# Designing a minibinder against MJ0859

The target is the uncharacterized protein MJ0859 from Methanocaldococcus jannaschii.

Target sequence: MNIMRIPRLYVENAEKHEGRKVVIENGGKVIKFLDKDEEYEGDGKVLYQVIYDDFDNYVLMGTVTKDMIIEYEVGGVRQITYIKKGTKLLEIPAEGYKVYPIVDFGCRILGGHRIAALQSRKGDIRFVNTPVNGIVLFLKEVPAKRENYVFYILPEEEIKFEEE

Starting binder: MIFELFKNKRAAREFLDWLRRELSSEEYRGGTFRIRVPGESDKYDYIVIVRVDEDGTIKITDVYARRRRR

A model of the two together, with the target as the first chain:
Amino acid sequence: MNIMRIPRLYVENAEKHEGRKVVIENGGKVIKFLDKDEEYEGDGKVLYQVIYDDFDNYVLMGTVTKDMIIEYEVGGVRQITYIKKGTKLLEIPAEGYKVYPIVDFGCRILGGHRIAALQSRKGDIRFVNTPVNGIVLFLKEVPAKRENYVFYILPEEEIKFEEE
Amino acid sequence: MIFELFKNKRAAREFLDWLRRELSSEEYRGGTFRIRVPGESDKYDYIVIVRVDEDGTIKITDVYARRRRR
């Protein structure tokens, strides 16, 4: 049995939420995290924790349908990604007899990078490459007869850069 | 329910005990974890979503099947 730490996902207008909350201001800057029963009085927008594995419930034909924050933990460091409603994601399928993801959620990728290896029944290997720079937001394992994954990528031009 | 993943109470208890040991460190508090549990057939794994509260309490928040493709 394998245990994997997974990101925390917060969305606007969540129907069911039993977790923490996050308050954001214009442009998606996080002001504060709140416990479930903690109240907020102010001008910030409150997003509610939902199940990360339901990520694709908030994407319709490649377009994000709710403001969201994803909290990744990479190497013990927390990374916050804001995705505004209406953002267009790149969905890259990887399907084959066997599929070996090379990158995972939270990884930054560069155009031309290999993101998965595909193996045929005869053992031939080929690769799936990303056409864009960006961040892998979610890696969906699709139920199918053959191995089937979909990478949900936030393209670099859609990323909100803070002053550097 | 987590007990429905296991055919008997002993196996479910052993899973819960294992989980408590694996997630006992304070570094896991506040975290959310995915555990892939082999199903009885070679066709499916069960996915168990677990949250560790700040006081160390472990809560199973979701359980679902995922097709296996090793």
């Amino acid at each position: 049995m394998n245990i994997m730490r997974i990101p925390r996902l917060y969305v606007e207008n969540a129907e069911k939420h039993e977790g923490r909350k996050v308050v954001i201001e214009n442009g998606g800057k996080v002001i504060k995290f709140l416990d479930k029963d903690e109240e907020y009085e102010g001008d910030g927008k409150v997003l509610y924790q939902v199940i990360y594995d339901d990520f694709d419930n908030y994407v319709l034909m490649g377009t994000v349908t709710k403001d969201m924050i994803i909290e990744y933990e990479v190497g013990g460091v927390r990374q916050i990604t804001y995705i505004k409603k209406g953002t267009k994601l790149l969905e890259i399928p990887a399907e084959g007899y066997k599929v070996y993801p090379i990158v995972d959620f939270g990884c930054r990728i560069l155009g031309g990078h290999r993101i998965a290896a595909l193996q045929s029944r005869k053992g031939d290997i080929r690769f799936v490459n990303t056409p864009v720079n960006g961040i892998v937001l979610f890696l969906k394992e699709v139920p199918a007869k053959r191995e089937n994954y979909v990478f949900y990528i936030l393209p670099e031009e859609e990323i909100k850069f803070e002053e550097e | 329910m987590i007990f429905e993943l296991f055919k008997n109470k002993r196996a479910a208890r052993e899973f819960l005990d294992w989980l408590r040991r694996e997630l006992s460190s304070e570094e896991y508090r506040g975290g959310t974890f995915r555990i892939r549990v082999p199903g009885e057939s070679d066709k499916y794994d069960y996915i168990v979503i677990v949250r560790v509260d700040e006081d160390g309490t472990i809560k199973i928040t979701d359980v679902y099947a995922r097709r296996r493709r090793r």

All structures and outcomes here come from comparing computed predictions, and none is measured.

## Design 1

Q: Is the binder with F33I, I49S, D62F and R66N predicted to improve on the starting baseline?

A: No, it is a step backward. In the baseline, binder F33 rests on target I3, M4 and R5, and binder D62 on target I51. The variant cannot be placed confidently, and no single swap can be blamed.

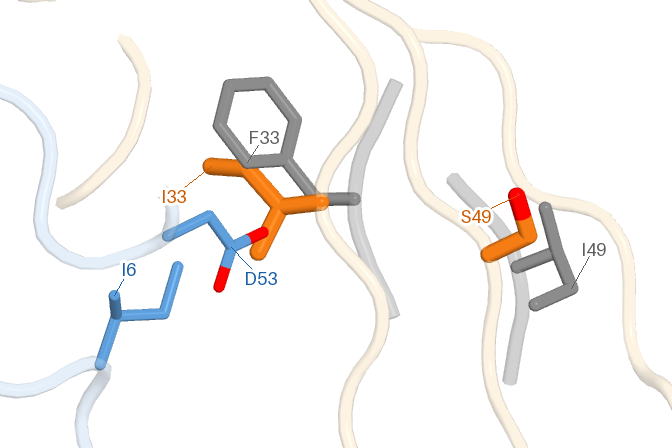
F33I and I49S near target I6 and D53, with the old binder overlaid on the new pose, old side chains gray, new ones orange and target residues blue. Each close-up shows one of several predicted models, with close polar atoms joined by dashes; the description keeps to bonds found in a majority of the models.

## Design 2

Q: Does R67Y reduce predicted binding?

A: Yes, it does. Binder R67 has no stable contact with the target, yet the pose becomes uncertain with tyrosine. The contacts do not explain why.

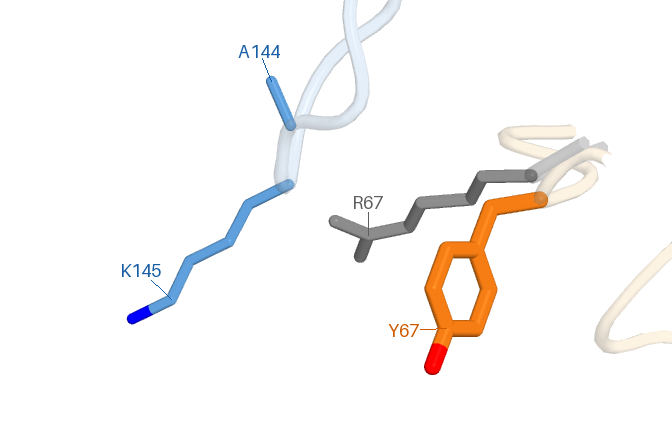
R67Y near target A144 and K145.

## Design 3

Q: Does Y64R leave modelled binding better or worse?

A: Worse. Binder Y64 hydrogen-bonds to target D53. Arginine could in principle pair with that acid, but no reliable pose emerges, suggesting that the aromatic ring matters.

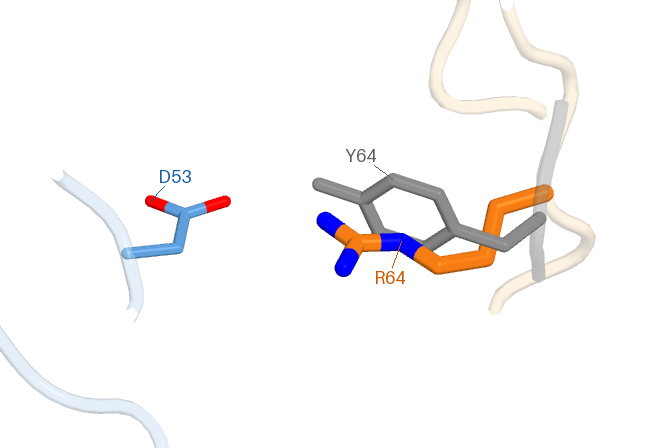
Y64R near target D53, with the binders overlaid.

## Design 4

Q: Would L23V be expected to give a better binder?

A: No, a worse one. Binder L23 reaches from a loop to target I3. Valine may be too short to cover that hydrophobic side chain, and the placement becomes doubtful.

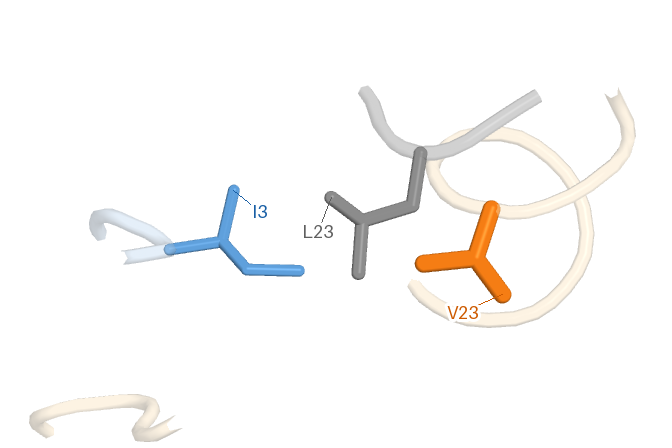
L23V near target I3.

## Design 5

Q: What is the predicted effect of R69H on complex formation?

A: It is favored, and this becomes the baseline. In a binder loop, R69 only grazes target P143 and A144. Histidine lies against target E141 and E147 and hydrogen-bonds to the former, so its compact polar ring may fit better.

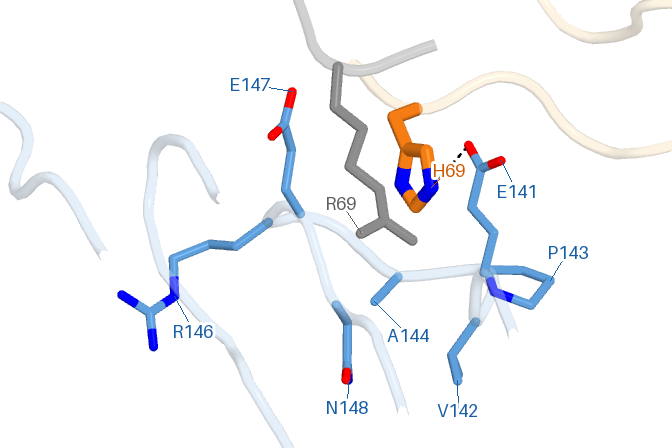
R69H near target E141, P143, A144 and E147.

## Design 6

Q: Are T32N, R36V and Y64W together predicted to be an improvement?

A: Yes, and all are kept. Binder positions 32 and 36, on the first strand, retain their backbone pairing with target I6 and N2. The asparagine adds a hydrogen bond to the backbone of target P7 and touches target R8.

Valine gives up a salt bridge to target E141, but binder R66 gains one. Tryptophan still lies on target D53, without tyrosine's hydrogen bond. The credit belongs to the set.

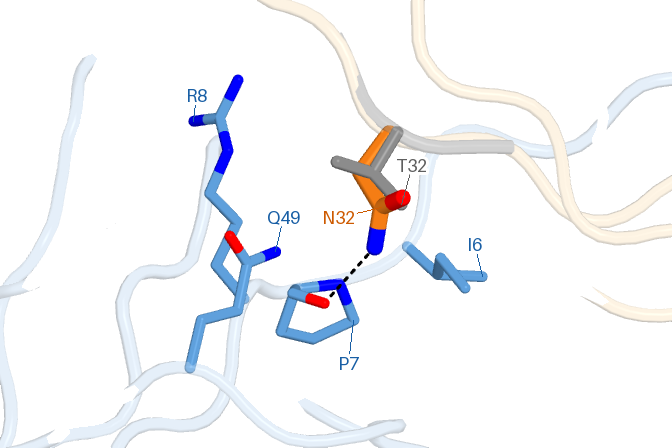
T32N near target I6, P7 and R8.

## Design 7

Q: Do G30Y, I35F and R67W reduce computed binding?

A: Yes, sharply, and no dependable pose remains. In the baseline, the backbone of binder G30 hydrogen-bonds to target R8, and binder I35 sits on target I3. Bulky rings may crowd the paired strand, though an aromatic at binder position 67 also fares poorly in design 2.

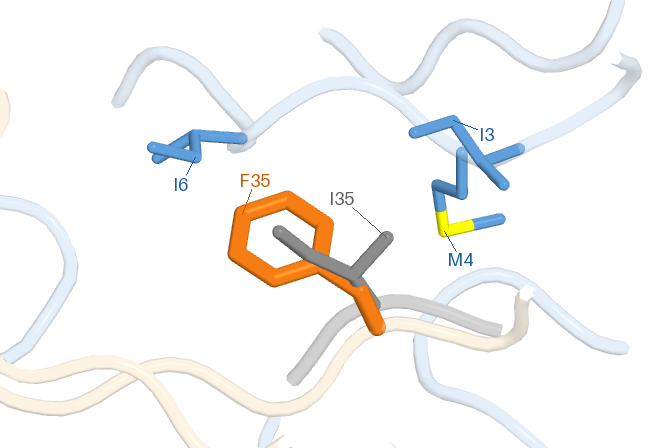
I35F near target I3, M4 and I6, with the binders overlaid.

## Design 8

Q: Is predicted binding better or worse with G31D?

A: Worse. Glycine hardly reaches target R5 and R8, whereas aspartate forms salt bridges with both. However, binder L23 leaves target I3, and the backbone hydrogen bonds from binder E27 and G30 to those arginines give way to other contacts. This rearrangement may cost more than the charge pairing returns.

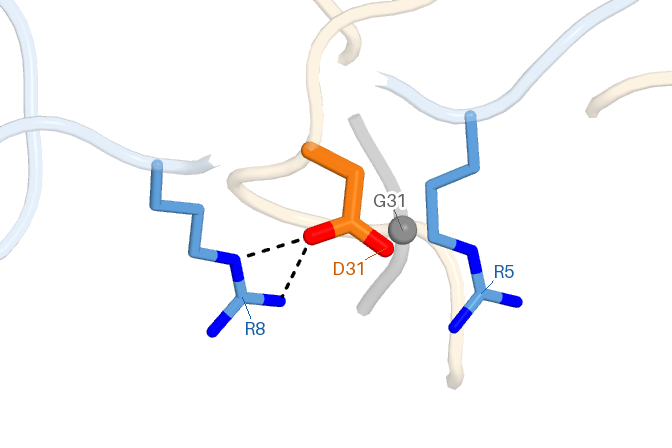
G31D near target R5 and R8.

## Design 9

Q: Would G31D, I35V, V37A and D62R be expected to give a better binder?

A: Yes, and this is the new baseline. Binder D31 forms salt bridges with target R5, R8 and R78, and binder R62 adds one with target D54. The binder's smaller V35 and A37 still touch target I3 and M1, respectively. Since G31D loses alone, its companions apparently either supply the gain or help accommodate it.

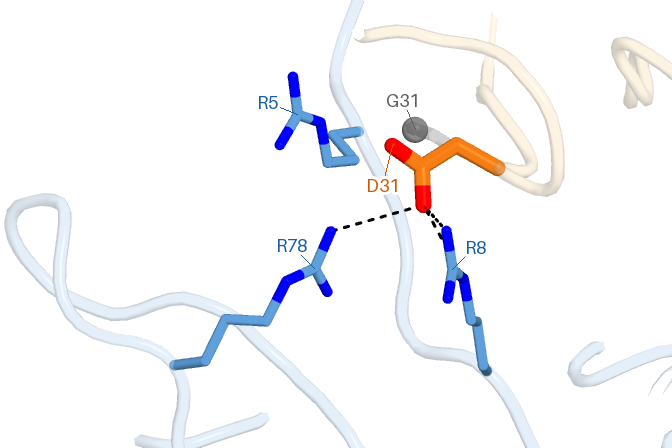
G31D near target R5, R8 and R78.

## Design 10

Q: How are D31G, N32T, F33V and H69R predicted to affect complex formation?

A: It is disfavored. Binder position 31 loses its salt bridges, and position 69 leaves target K98 and Y100 for target E141 and nearby backbone. Threonine and valine keep their positions' contacts, but the binder helix loses packing on target M1 and I3. Any of these shifts could contribute.

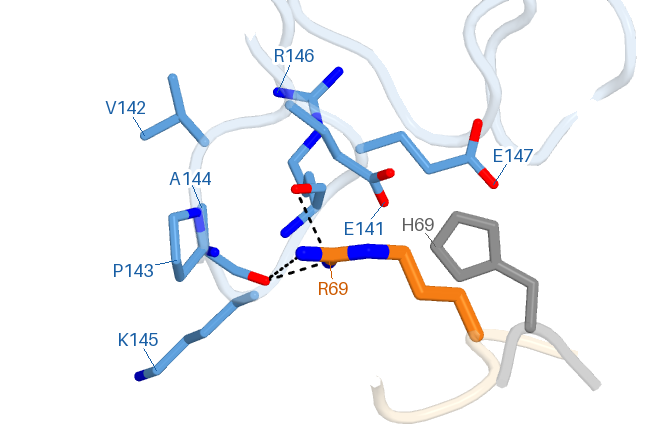
H69R near target E141, A144, R146 and E147, with the binders overlaid.

## Design 11

Q: Is Y28D predicted to improve on the baseline?

A: Yes, and it is carried forward. The binder's loop tyrosine leans on target R5, while aspartate forms a salt bridge with it. Matching that positive charge probably helps. The backbone of binder R29 also gains a hydrogen bond to target R20.

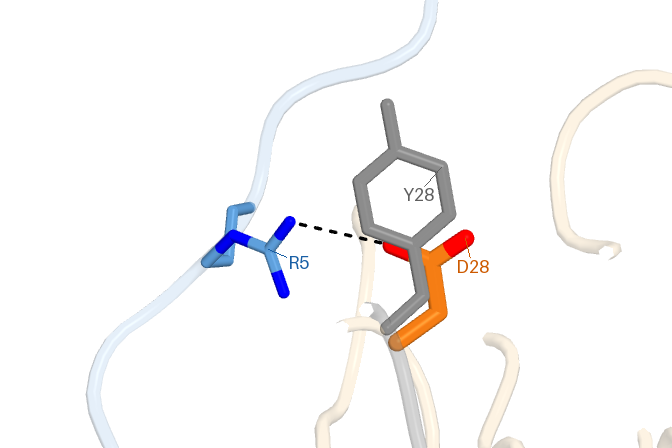
Y28D near target R5.

## Design 12

Q: Do W18L, F33D and V36L reduce modelled binding?

A: Yes, greatly, leaving no trustworthy pose. Binder W18, on the helix, covers target M1 and I3, and binder F33 also covers target I3. Shrinking one ring to leucine and replacing the other with a charge plausibly disrupts this hydrophobic cluster.

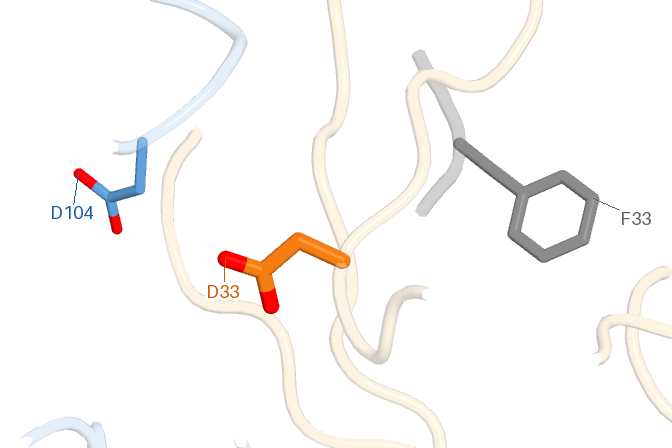
F33D near target D104, with the binders overlaid.

## Design 13

Q: Do N32I, R34Y, R51Y and H69K leave predicted binding better or worse?

A: Far worse, with the binder's placement now uncertain. The swaps remove side chains that make a salt bridge (binder R34 to target D53) and hydrogen bonds (binder R51 to target E18 and Q49, binder H69 to target E147). Their separate costs are unknown.

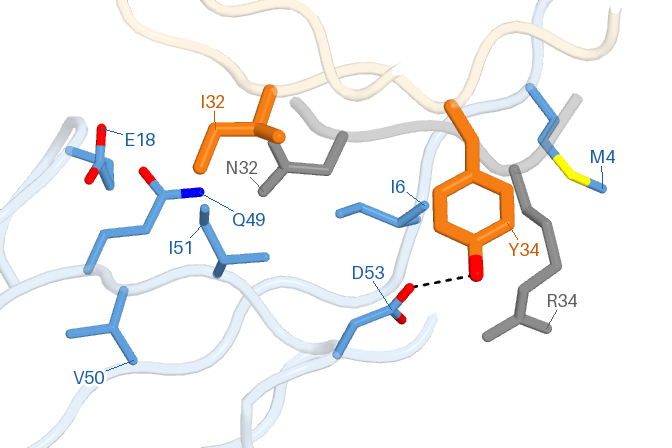
R34Y and N32I near target M4, I6 and D53.

## Design 14

Q: Would F3Y, F6M and R51Y be expected to give a better binder?

A: Yes, slightly, and all join the baseline. Binder loop positions 3 and 6 make no lasting target contact before or after. On the second strand, binder Y51 keeps arginine's contacts with target E18 but drops the bond to target Q49. Binder N32 gains hydrogen bonds to the backbone of target I6 and P7, so the benefit may be indirect.

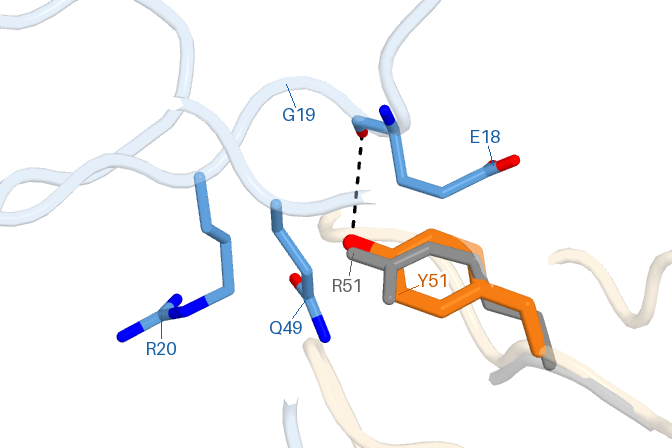
R51Y near target E18 and Q49.

## Design 15

Q: What do K7G, Y44H and I49L do to predicted complex formation?

A: They disfavor it. Of these binder positions, only 49 steadily touches the target. Isoleucine there meets target I6 and D53, while leucine meets only the latter, so lost hydrophobic packing is a possible cause.

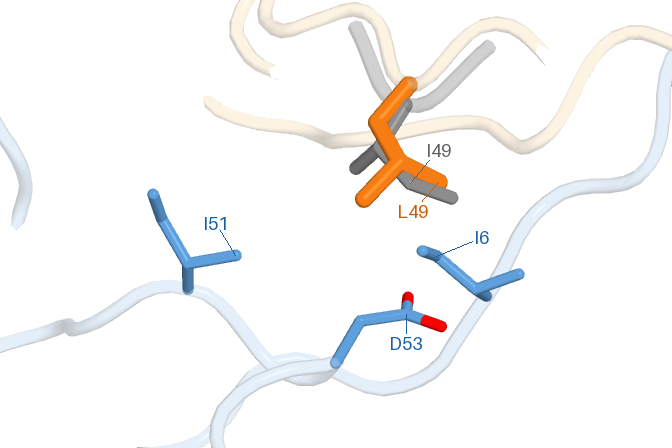
I49L near target I6, I51 and D53.

## Design 16

Q: Are W18F, D28V, D31E and N32Y predicted to be an improvement?

A: No, a step backward. Phenylalanine preserves contact with target M1 and I3, but binder positions 28 and 31 both lose their salt bridges to target R5. Tyrosine reaches target Q49 and I51 while giving up asparagine's extra hydrogen bonds. The new packing seems not to repay the polar losses.

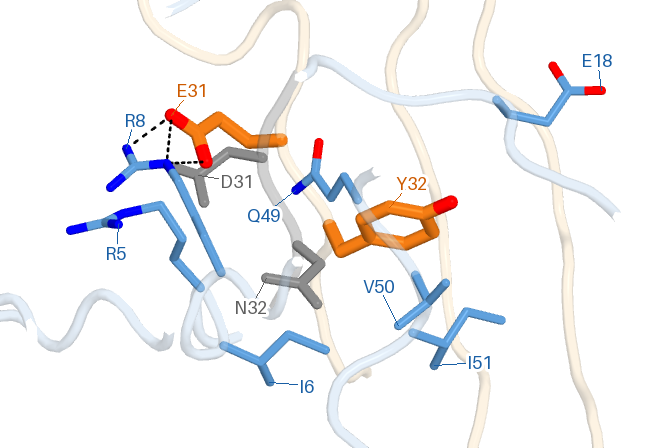
N32Y and D31E near target R5, I6, R8, Q49 and I51.

## Design 17

Q: Does Y44H alone reduce computed binding?

A: No, it holds about level, and the baseline stays unchanged. Neither side chain at this second-strand position engages the target consistently. That points to K7G, I49L or the combination as the trouble in design 15.

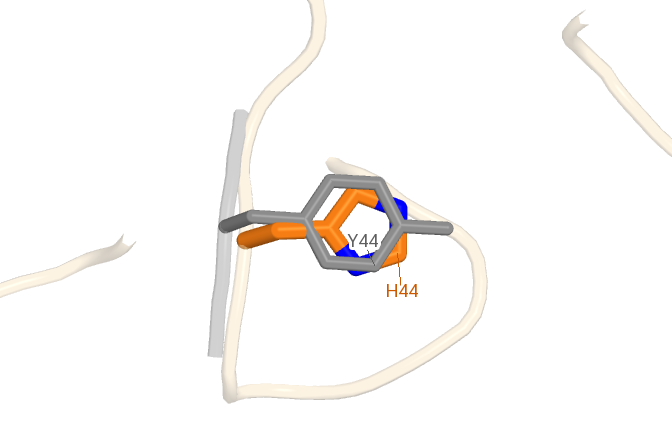
Y44H, with no target residue close enough to draw.

## Design 18

Q: Is modelled binding better or worse with D31S, R62N and H69R?

A: Worse. Serine makes only hydrogen bonds to target R5 and R8, and asparagine trades a salt bridge with target D54 for a hydrogen bond to target D53. Arginine loses histidine's packing on target K98, Y100 and E147. Both charge and fit may suffer.

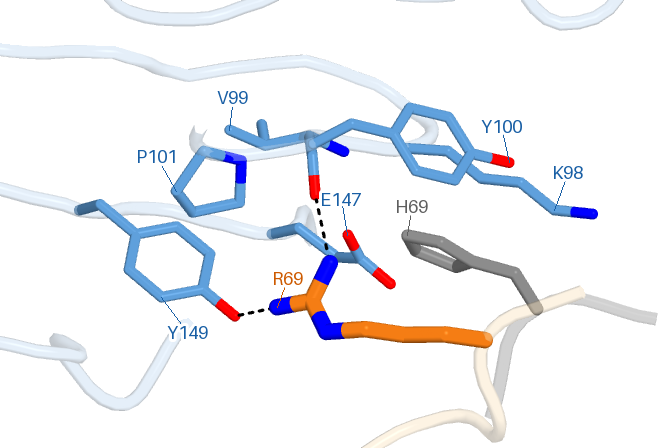
H69R near target K98, V99, Y100, E147 and Y149.

## What the target wants

The best overall is design 14, predicted to bind far better than the start. It carries F3Y, F6M, Y28D, G31D, T32N, I35V, R36V, V37A, R51Y, D62R, Y64W and R69H.

Final binder: MIYELMKNKRAAREFLDWLRRELSSEEDRGDNFRVVAPGESDKYDYIVIVYVDEDGTIKITRVWARRRHR

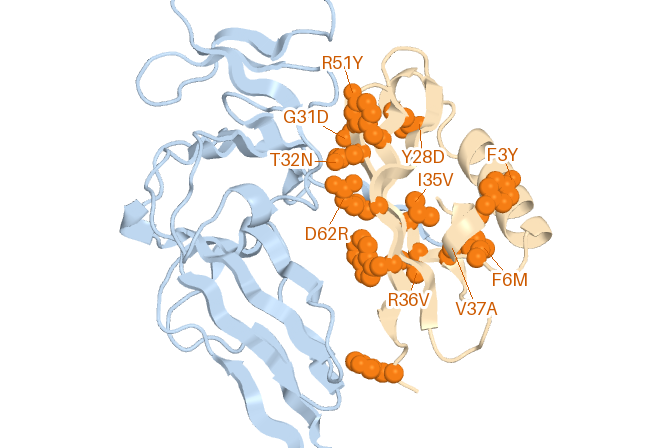
The final complex, with the target pale blue, the binder pale orange and side chains that differ from the start as orange spheres.

The predictions favor a binder strand whose positions 32, 34 and 36 pair backbone to backbone with target I6, M4 and N2. Around it, hydrophobic binder residues F15, W18, L23 and F33, with the small V35 and A37, cover target M1 and I3, while binder I49 meets target I6.

They also favor complementary charges: binder aspartates at 28 and 31 facing the target's R5 and R8 patch, and binder arginines at 34, 62 and 66 facing target D53, D54 and E141. Binder N32 adds hydrogen bonds, and the rings of binder Y51, W64 and H69 meet target E18, E141 and E147. Only R69H and Y28D show a benefit alone, and G31D appears in a winner only with other swaps.

The predictions argue against shortening binder L23, or placing arginine at 64 or an aromatic at 67. Less directly, grouped swaps warn against bulky rings at binder positions 30, 34 and 35, a charge at 33, and giving up salt bridges to target R5.